Minibinder design against a bacterial L-fucose mutarotase

The target is a bacterial L-fucose mutarotase, an enzyme that interconverts the alpha and beta forms of L-fucose.

Target sequence: MLKGIPSLLSPELLKIMMEMGHGDELVLGDGNFPAASCAQRLIRLDGHGVPEILDAILSLFPLDTYVDAPVAVMQVADSDPTVPVIWDEYRRIIAKHQPAKIQEIERFAFYDRARKSYAIIATGETALYANIILKKGVVKE

The site is built mainly from helices and neighbouring loops, and the binder is a helical protein of 82 residues.

Starting binder sequence: GLSPAELLREIAREAESFRRWAERNRGSGNRAEAHRQANRIFARVFEFLDRTEDDPGEEARAMRERARELFVQAERYQRQVQ

In silico complex, binder last:
């Protein structure tokens, strides 16, 4: 345990976040996300939901400012009636730490981006369409 | 190695086998086995899509659409076990 570091951020996750370069991406996958099939580097936080993990990450993780939308979620298909209310929590959390636009990405384009990401966190989030991608920026003095 | 068409046929066979297994195991909570079977299908779909991504032909596009359908089906079967 360290002062100023949220306790759910393991040494492994902190190391990954520190090693990521400008423009590298980190994915938080919900409970149904194919994290094992997609990940180059996989971290399991199965006991936690995405909002909690996102809040902890964004307390330390700078979002990229060189792109219009450094955050991405998986677009709900027109045929799917799901309304992903959890995205409102994401907007509140992001606005609290560093306001940024969220883009929506088609399902298979999302998987393609996740497969190219630096790391994927597998979470225990039960909400549908709760997957989120964060693009790392630079720390400014 | 397998041609794209052969790979797609194998994926389809695996998906059908998984569908039957998942139906027998609906609500059982056998998540580890469901996860293993689903991940095999996911990995093979990604392999198929990677191998065919540059082919603009109508046959290749139809096969990619079928592969994507099999992926979504496997995801659904995995949830049935939970």
């Amino acid at each position: 345990m360290l002062k100023g570091i949220p306790s759910l951020l393991s040494p492994e996750l902190l190391k990954i976040m520190m090693e990521m370069g400008h423009g590298d991406e980190l994915v938080l996958g919900d409970g149904n996300f194919p994290a094992a099939s997609c990940a180059q580097r996989l971290i399991r936080l199965d006991g936690h939901g995405v909002p909690e993990i996102l809040d902890a990450i964004l307390s330390l993780f700078p979002l990229d400012t060189y792109v219009d939308a450094p955050v991405a979620v998986m677009q709900v298909a027109d045929s799917d009636p799901t309304v992903p209310v959890i995205w409102d929590e994401y907007r509140r959390i992001i606005a609290k730490h560093q306001p940024a636009k969220i883009q929506e990405i088609e399902r298979f384009a999302f998987y393609d981006r996740a497969r190219k990401s630096y790391a994927i966190i597998a979470t225990g989030e039960t909400a549908l369409y709760a997957n989120i991608i964060l693009k790392k920026g630079v720390v400014k003095e | 190695g397998l041609s794209p068409a052969e790979l797609l046929r194998e994926i389809a066979r695996e998906a059908e086998s998984f569908r039957r297994w998942a139906e027998r195991n609906r609500g059982s909570g056998n998540r580890a086995e469901a996860h293993r079977q689903a991940n095999r299908i996911f990995a093979r779909v990604f392999e198929f899509l990677d191998r065919t991504e540059d082919d603009p032909g109508e046959e290749a596009r139809a096969m990619r659409e079928r592969a994507r359908e099999l992926f979504v089906q496997a995801e659904r079967y995995q949830r049935q076990v939970q």

On the target, Phe108 and Tyr111 form an aromatic patch flanked by Arg107 and Arg115, beside a stretch carrying Asn32, Pro34, Ser37 and Cys38. From the binder's second helix, Asn39 hydrogen-bonds to target Ser37, Phe42 rests on target Pro34, Phe46 spans both parts of the site, and Asp50 forms a salt bridge with target Arg115. From its third helix, Arg68, Phe71 and Val72 gather around target Phe108, Glu75 engages target Arg107 and Tyr111, and Arg79 lies against target Asn32.

All structures and outcomes here are computed predictions, and none has been checked by experiment. Each trial is compared with the parent sequence, meaning the best design so far. Residues belong to the binder unless marked as the target's.

Trial 1. The mutation p.Asp54Arg leaves the ranking about the same. This loop position makes no lasting contact with the target as either aspartate or arginine, which probably explains why reversing its charge matters so little. Asn39 picks up a backbone hydrogen bond with target Ser37, without evident benefit. The starting design remains the parent sequence.

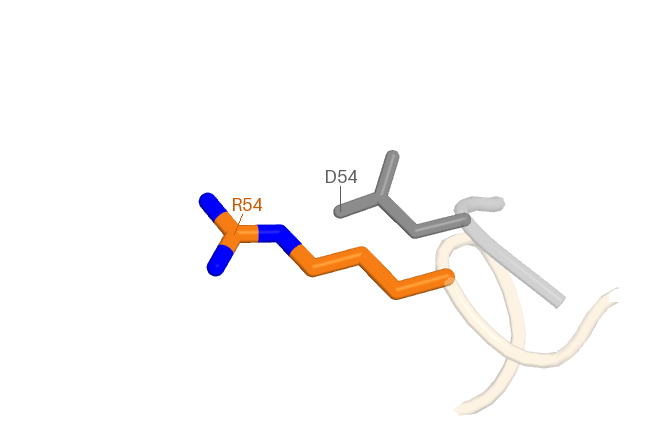
Close-up of p.Asp54Arg, with the old side chain gray and the new one orange; target residues, blue in close-ups, are too distant to be drawn here. Throughout, dashed lines are the polar contacts of just the one model drawn; only those that persist from model to model count as bonds in the text.

Trial 2. With p.Phe71Met, predicted binding is much stronger. On the third helix, phenylalanine contacts target Pro34, Phe108 and Tyr111, whereas methionine keeps only the aromatic partners. Elsewhere, Arg79 gains a salt bridge with target Asp80 and a hydrogen bond to target Thr82, while Glu75 loses its hydrogen bond to target Tyr111. A flexible, slimmer hydrophobic side chain may let the helix settle more favorably than a rigid ring allows. This variant becomes the parent sequence.

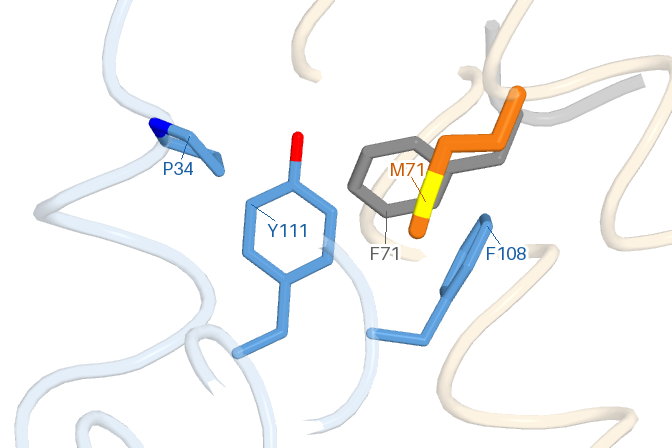
The mutation p.Phe71Met beside target Pro34, Phe108 and Tyr111.

Trial 3. The variant p.His35Leu ranks about level with the parent sequence. Histidine, on the second helix, hydrogen-bonds to the backbone of target Gly31 and leans on target Asn32. Leucine cannot form that bond and only grazes target Gly31, Asn32 and Phe33. New hydrogen bonds from Asn39 to the backbone and side chain of target Ser37 may offset the loss. The mutation is not kept.

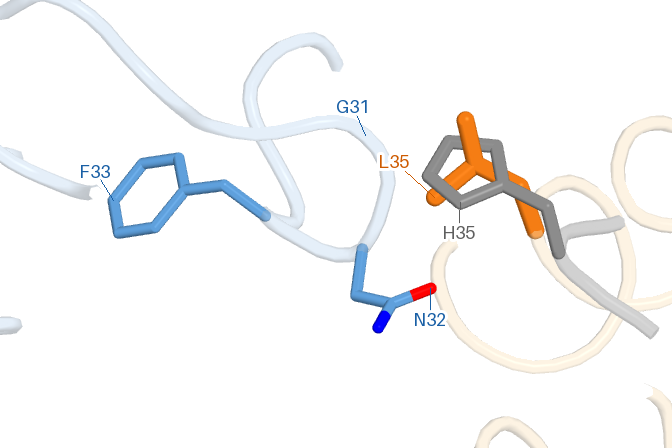
The mutation p.His35Leu beside target Gly31, Asn32 and Phe33.

Trial 4. The mutation p.Phe46Gln is expected to hurt greatly. In the parent sequence, the ring lies against target Ser37, Cys38, Tyr111 and Arg115. With glutamine, the binder has no reliably predicted placement, so no new contacts can be described. A polar amide is probably a poor substitute for the broad nonpolar face that links the two parts of the site. Phe46 stays.

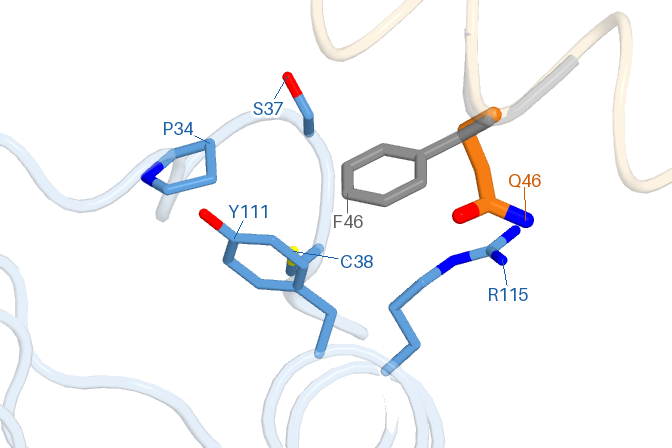
The p.Phe46Gln variant laid onto the parent's pose, with target Pro34, Ser37, Cys38, Tyr111 and Arg115.

Trial 5. Combining p.Phe46Gln, p.Met71Phe and p.Gln73Asp gives a design that ranks far lower. It removes the ring at position 46, reverses the change beside target Phe108 and Tyr111, and adds a charge at a third-helix position that does not engage the target. The resulting pose is uncertain. Trials 2 and 4 suggest that either of the first two mutations could account for a large drop, so little can be learned about Asp73. None is retained.

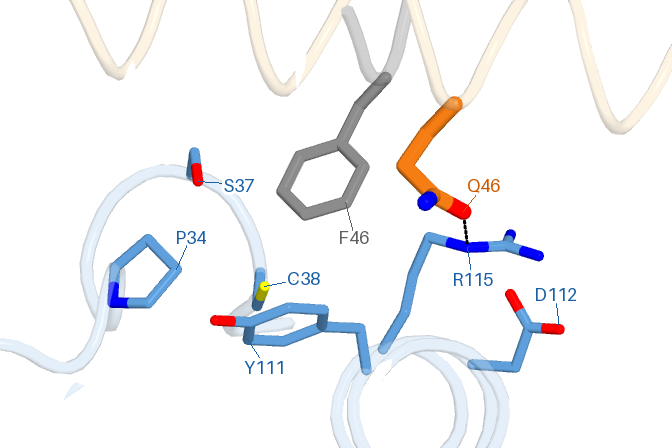
The mutation p.Phe46Gln among target Pro34, Ser37, Cys38, Tyr111, Asp112 and Arg115.

Trial 6. A design carrying p.His35Phe, p.Asn39His and p.Arg79His is predicted to bind much worse. In the parent sequence, His35 bonds to the backbone of target Gly31, Asn39 touches target Pro34, and Arg79 reaches target Asp80, Thr82 and Leu128. The variant cannot be placed with confidence. Histidine is shorter than arginine and mostly uncharged, so it may fail to sustain the salt bridge, while the rings at positions 35 and 39 may fit poorly. These effects cannot be separated, and the set is dropped.

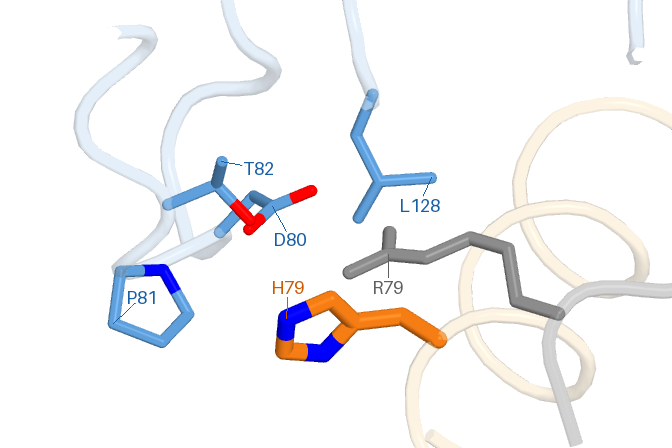
The mutation p.Arg79His near target Asp80, Pro81, Thr82 and Leu128.

Trial 7. After p.Arg68Met, predicted binding is far weaker. Arg68 extends from the third helix to lie against target Phe108, and the methionine variant yields no dependable pose. Arginine can offer an aromatic ring both its aliphatic stem and a flat, positively charged tip. Methionine lacks that tip, suggesting that a long hydrophobic chain is not enough here, although an effect on the binder's own fold is also possible. Arg68 is retained.

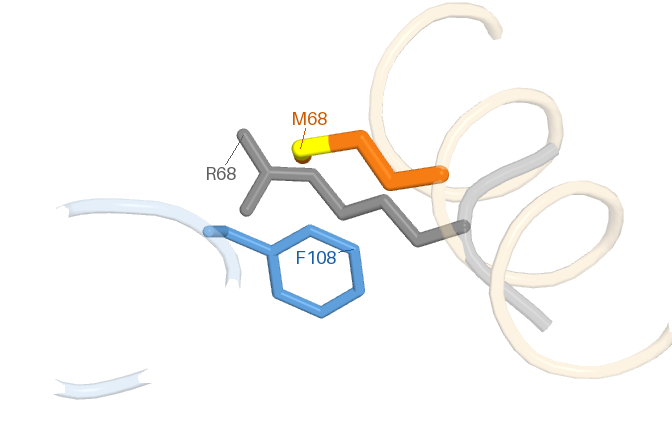
The mutation p.Arg68Met next to target Phe108.

Trial 8. Together, p.Met71Tyr and p.Arg76Tyr rank far lower. Met71 sits against target Phe108 and Tyr111, while Arg76, on the same helix, has no persistent target partner. Where the tyrosines would lie is unresolved. A bulky ring at position 71 is the likelier problem, since phenylalanine also fares worse than methionine there, but Tyr76 may contribute. The parent sequence is unchanged.

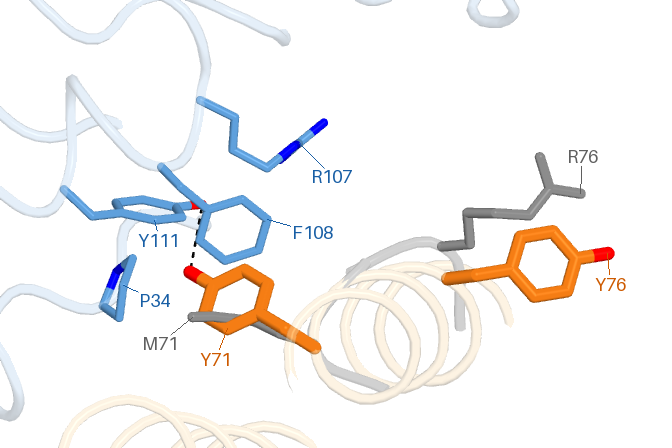
The mutations p.Met71Tyr and p.Arg76Tyr with target Pro34, Arg107, Phe108 and Tyr111.

Trial 9. The set p.Asp54Arg, p.Met71Phe and p.Arg76Ala is expected to hurt substantially. Positions 54 and 76 stay out of contact. Phe71 again reaches target Pro34, and Glu75 recovers its hydrogen bond to target Tyr111, but Arg79 loses its links to target Asp80 and Thr82, and Gln78 leaves target Asn32. This largely reverses trial 2, pointing to position 71 as the probable cause: an extra local contact can come at the expense of others farther along the helix. The set is discarded.

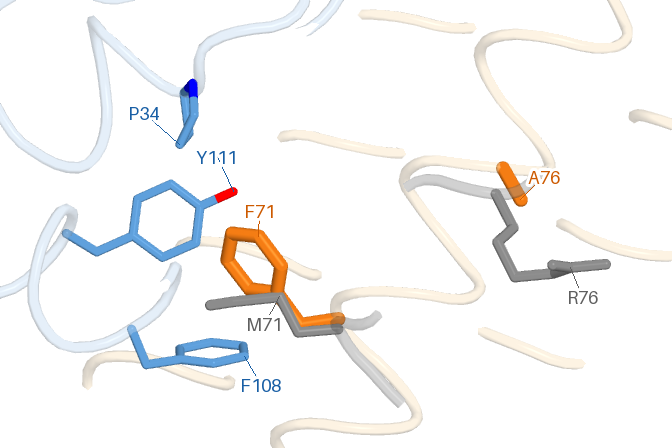
The mutations p.Met71Phe and p.Arg76Ala with target Pro34, Phe108 and Tyr111.

Trial 10. With p.Glu75Trp, the design is predicted to bind far worse. In the parent sequence, this third-helix glutamate only brushes target Arg107, yet replacing it leaves the binding mode uncertain. That faint contact alone does not explain the drop. The large indole may crowd the interface, or the negative charge may be useful near the target's arginine even without a firm salt bridge. Glu75 stays.

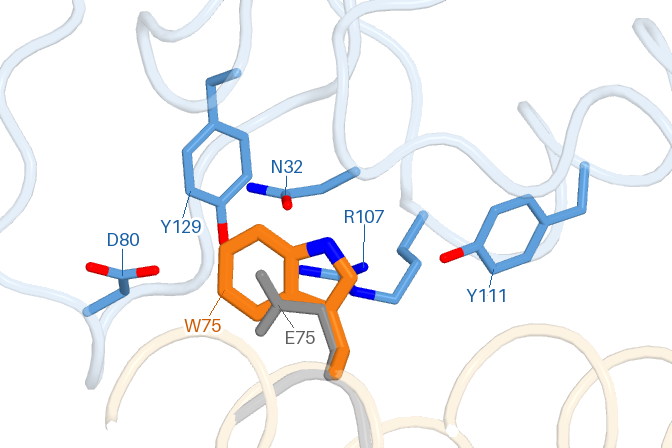
The p.Glu75Trp variant laid onto the parent's pose, with target Asn32, Asp80, Arg107, Tyr111 and Tyr129.

Trial 11. Introducing p.Asn39Asp, p.Phe42Gln and p.Phe46Gln makes predicted binding much weaker. Asn39 and Phe42 normally cover target Pro34, and Phe46 continues that face of the second helix toward target Tyr111 and Arg115. The variant makes this face far more polar and finds no convincing position on the target. Because p.Phe46Gln is very damaging alone, the cost of the other mutations is unknown. None carries forward.

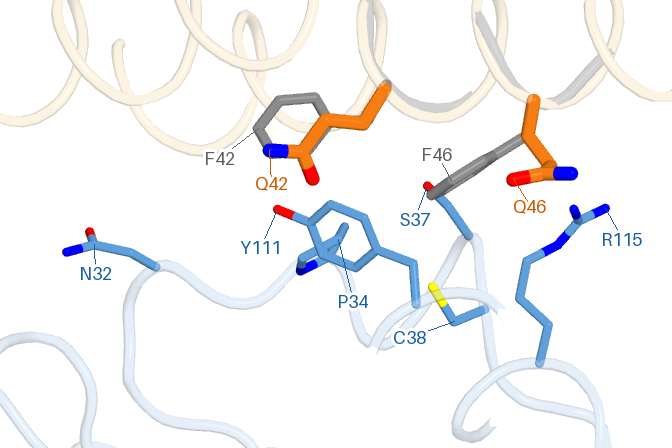
The mutations p.Phe46Gln and p.Phe42Gln laid onto the parent's pose, with target Asn32, Pro34, Ser37, Cys38, Tyr111 and Arg115.

Trial 12. The variant p.Phe46Tyr ranks far lower. Tyrosine preserves the ring that meets target Ser37, Cys38, Tyr111 and Arg115 and adds only a hydroxyl, but the complex is no longer confidently predicted. The hydroxyl may lack room or be buried without a hydrogen-bond partner. Taken with the glutamine result, this suggests a closely fitted spot that disfavors polar groups. Phe46 remains.

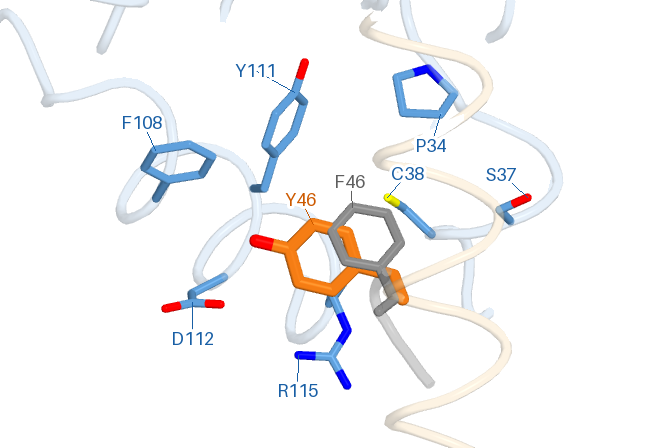
The mutation p.Phe46Tyr among target Pro34, Ser37, Cys38, Phe108, Tyr111, Asp112 and Arg115.

Trial 13. The combination of p.His35Ile, p.Asn39Val and p.Arg79Lys is expected to hurt badly. It alters the residues facing target Gly31, Pro34 and Asp80, as in trial 6, and again no trustworthy pose emerges. Isoleucine and valine have no side-chain hydrogen-bonding groups, and their branching near the backbone is not ideal in helices. Lysine keeps the positive charge but may not bridge target Asp80 and Thr82 as arginine does. Any of these could matter, and the parent sequence stands.

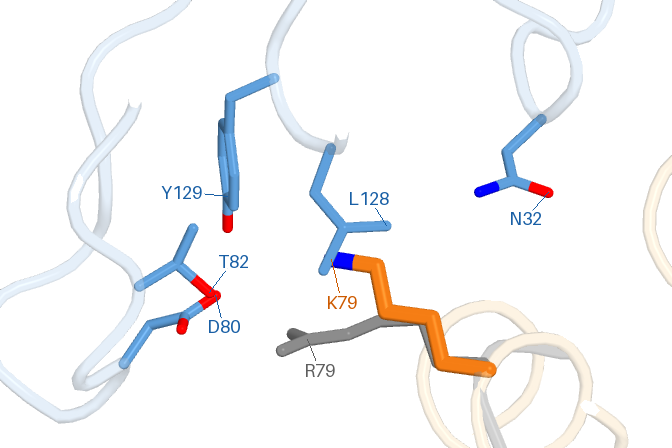
The mutation p.Arg79Lys laid onto the parent's pose, with target Asn32, Asp80, Thr82, Leu128 and Tyr129.

Trial 14. For p.Arg31Asp, p.Asn39Met and p.Arg68Gln together, predicted binding is far weaker. In the parent sequence, Arg31 on the second helix touches target Thr126, Asn39 meets target Pro34, and Arg68 lies on target Phe108. The variant's contacts are too uncertain to read. Losing Arg68 is a plausible cause in light of trial 7, though the charge reversal at 31 and the longer chain at 39 are not tested separately. All three are set aside.

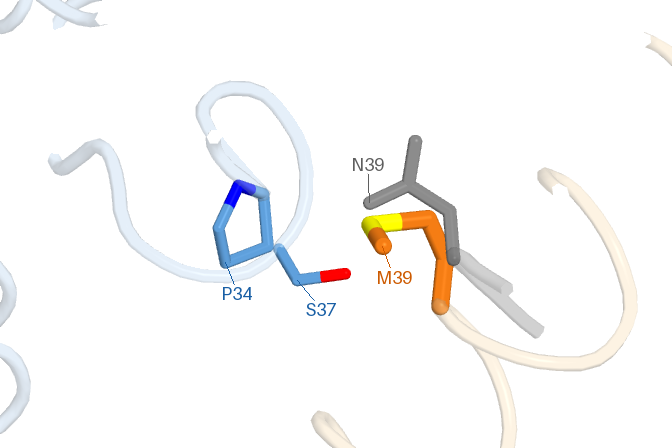
The mutation p.Asn39Met beside target Pro34 and Ser37.

Trial 15. A design carrying p.Val45Gly and p.Glu65Arg is predicted to bind much better. Neither position, on the second and third helices respectively, holds a target contact before or after. Elsewhere, Asn39 now nestles against target Ala36 and hydrogen-bonds to the backbones of target Ala36 and Ser37, while Met71 leaves target Tyr111 and Arg79 loses its bond to target Thr82. The benefit appears indirect, perhaps through a shift in how the helices sit together, and cannot be assigned to either mutation. Both enter the parent sequence.

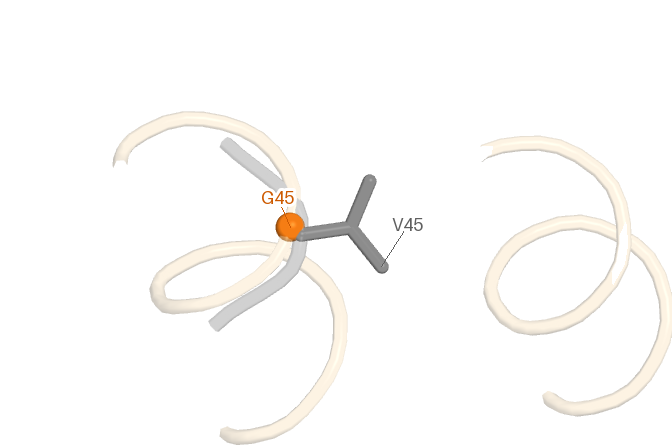
The mutation p.Val45Gly, with no target residue near enough to be drawn.

Trial 16. With p.Glu14Leu, p.His35Gln and p.Phe48Leu, the design ranks higher. Position 14 on the first helix and position 48 on the second have no stable target partners in either form. Gln35 preserves histidine's hydrogen bond to the backbone of target Gly31 and adds one to target Arg44, while Gln82 gains a bond to the backbone of target Thr126. Glutamine's flexible amide can donate and accept at once, which may suit this polar edge, although the leucines could also contribute. All three join the parent sequence.

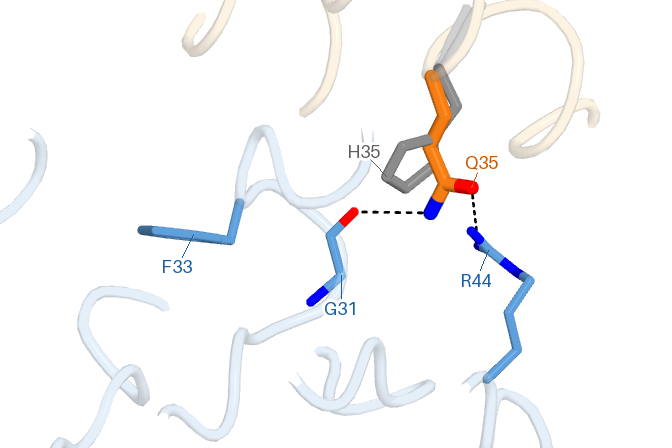
The mutation p.His35Gln with target Gly31, Phe33 and Arg44.

Trial 17. The pair p.Gln78Phe and p.Gln82Tyr gives much weaker predicted binding. Near the end of the third helix, Phe78 keeps glutamine's contact with target Asn32 and also reaches target Gly31. At the terminus, Tyr82 still hydrogen-bonds to target Asn32 but loses the backbone of target Thr126. Asn39 also gives up its bond to target Ala36, and Arg79 its salt bridge with target Asp80. The added aromatic bulk seems to disturb the surrounding polar contacts, and neither mutation is kept.

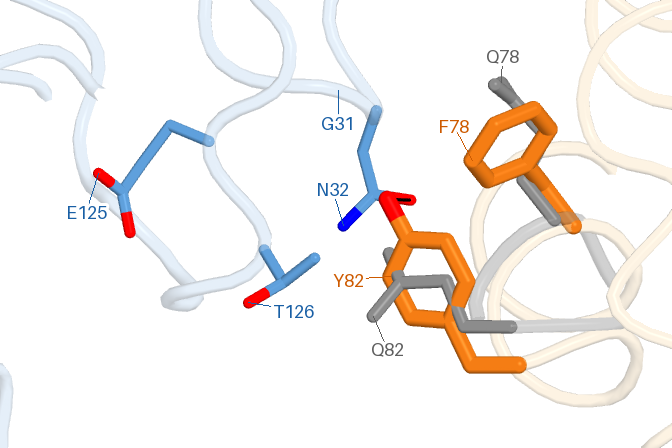
The mutations p.Gln82Tyr and p.Gln78Phe with target Gly31, Asn32, Glu125 and Thr126.

Trial 18. Combining p.Asn39Phe and p.Arg68Ile is expected to hurt severely. Asn39 now fits against target Pro34 and Ala36 and hydrogen-bonds to target Ala36 and Ser37, while Arg68 still meets target Phe108. No reliable arrangement is found for the variant. A phenyl ring cannot replace an amide's hydrogen bonds, and isoleucine lacks arginine's reach and charge, so both may contribute. The parent sequence is retained.

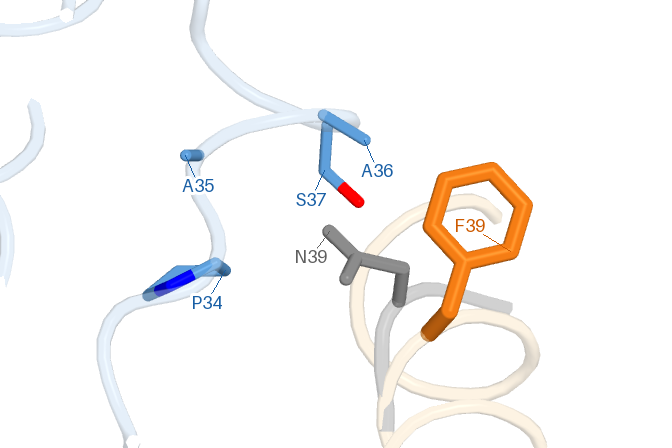
The mutation p.Asn39Phe beside target Pro34, Ala35, Ala36 and Ser37.

The best design overall comes from trial 16 and carries p.Glu14Leu, p.His35Gln, p.Val45Gly, p.Phe48Leu, p.Glu65Arg and p.Phe71Met. It ranks far higher than the start, and its interface is predicted with confidence.

Final binder sequence: GLSPAELLREIARLAESFRRWAERNRGSGNRAEAQRQANRIFARGFELLDRTEDDPGEEARAMRRRARELMVQAERYQRQVQ

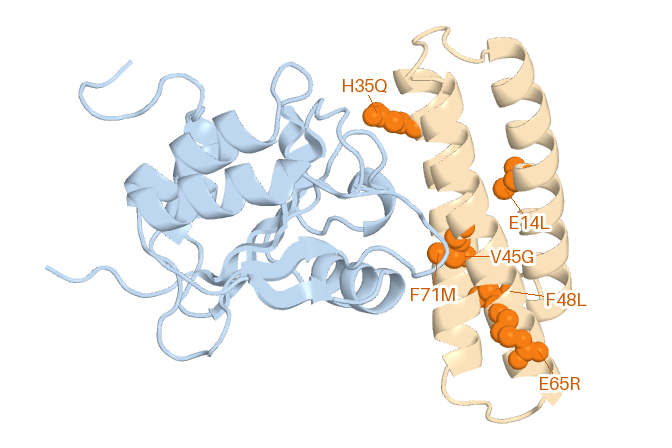
The final complex, with the target pale blue, the binder pale orange and side chains that differ from the start as orange spheres.

The predictions favor a closely fitted, largely nonpolar center. Phe46 lies against target Ser37, Cys38, Tyr111 and Arg115, and Phe42 against target Pro34 and Tyr111, while Leu49, Arg68, Met71 and Val72 surround target Phe108. Single mutations give the clearest support to phenylalanine at 46, arginine at 68 and methionine over phenylalanine at 71.

Around this center, the favored design uses amides at 35, 39 and 82 to hydrogen-bond with the target's backbone and side chains, and pairs Asp50 and Arg79 with target Arg115 and Asp80 respectively. These choices rest on modelled contacts and combined mutations, so they are less certain. Gly45 and Arg65 are favored as a pair despite making no steady contact. The predictions argue against polar groups at 46, rings at 71, removal of Arg68, tryptophan at 75, and aromatic residues at 78 and 82 together.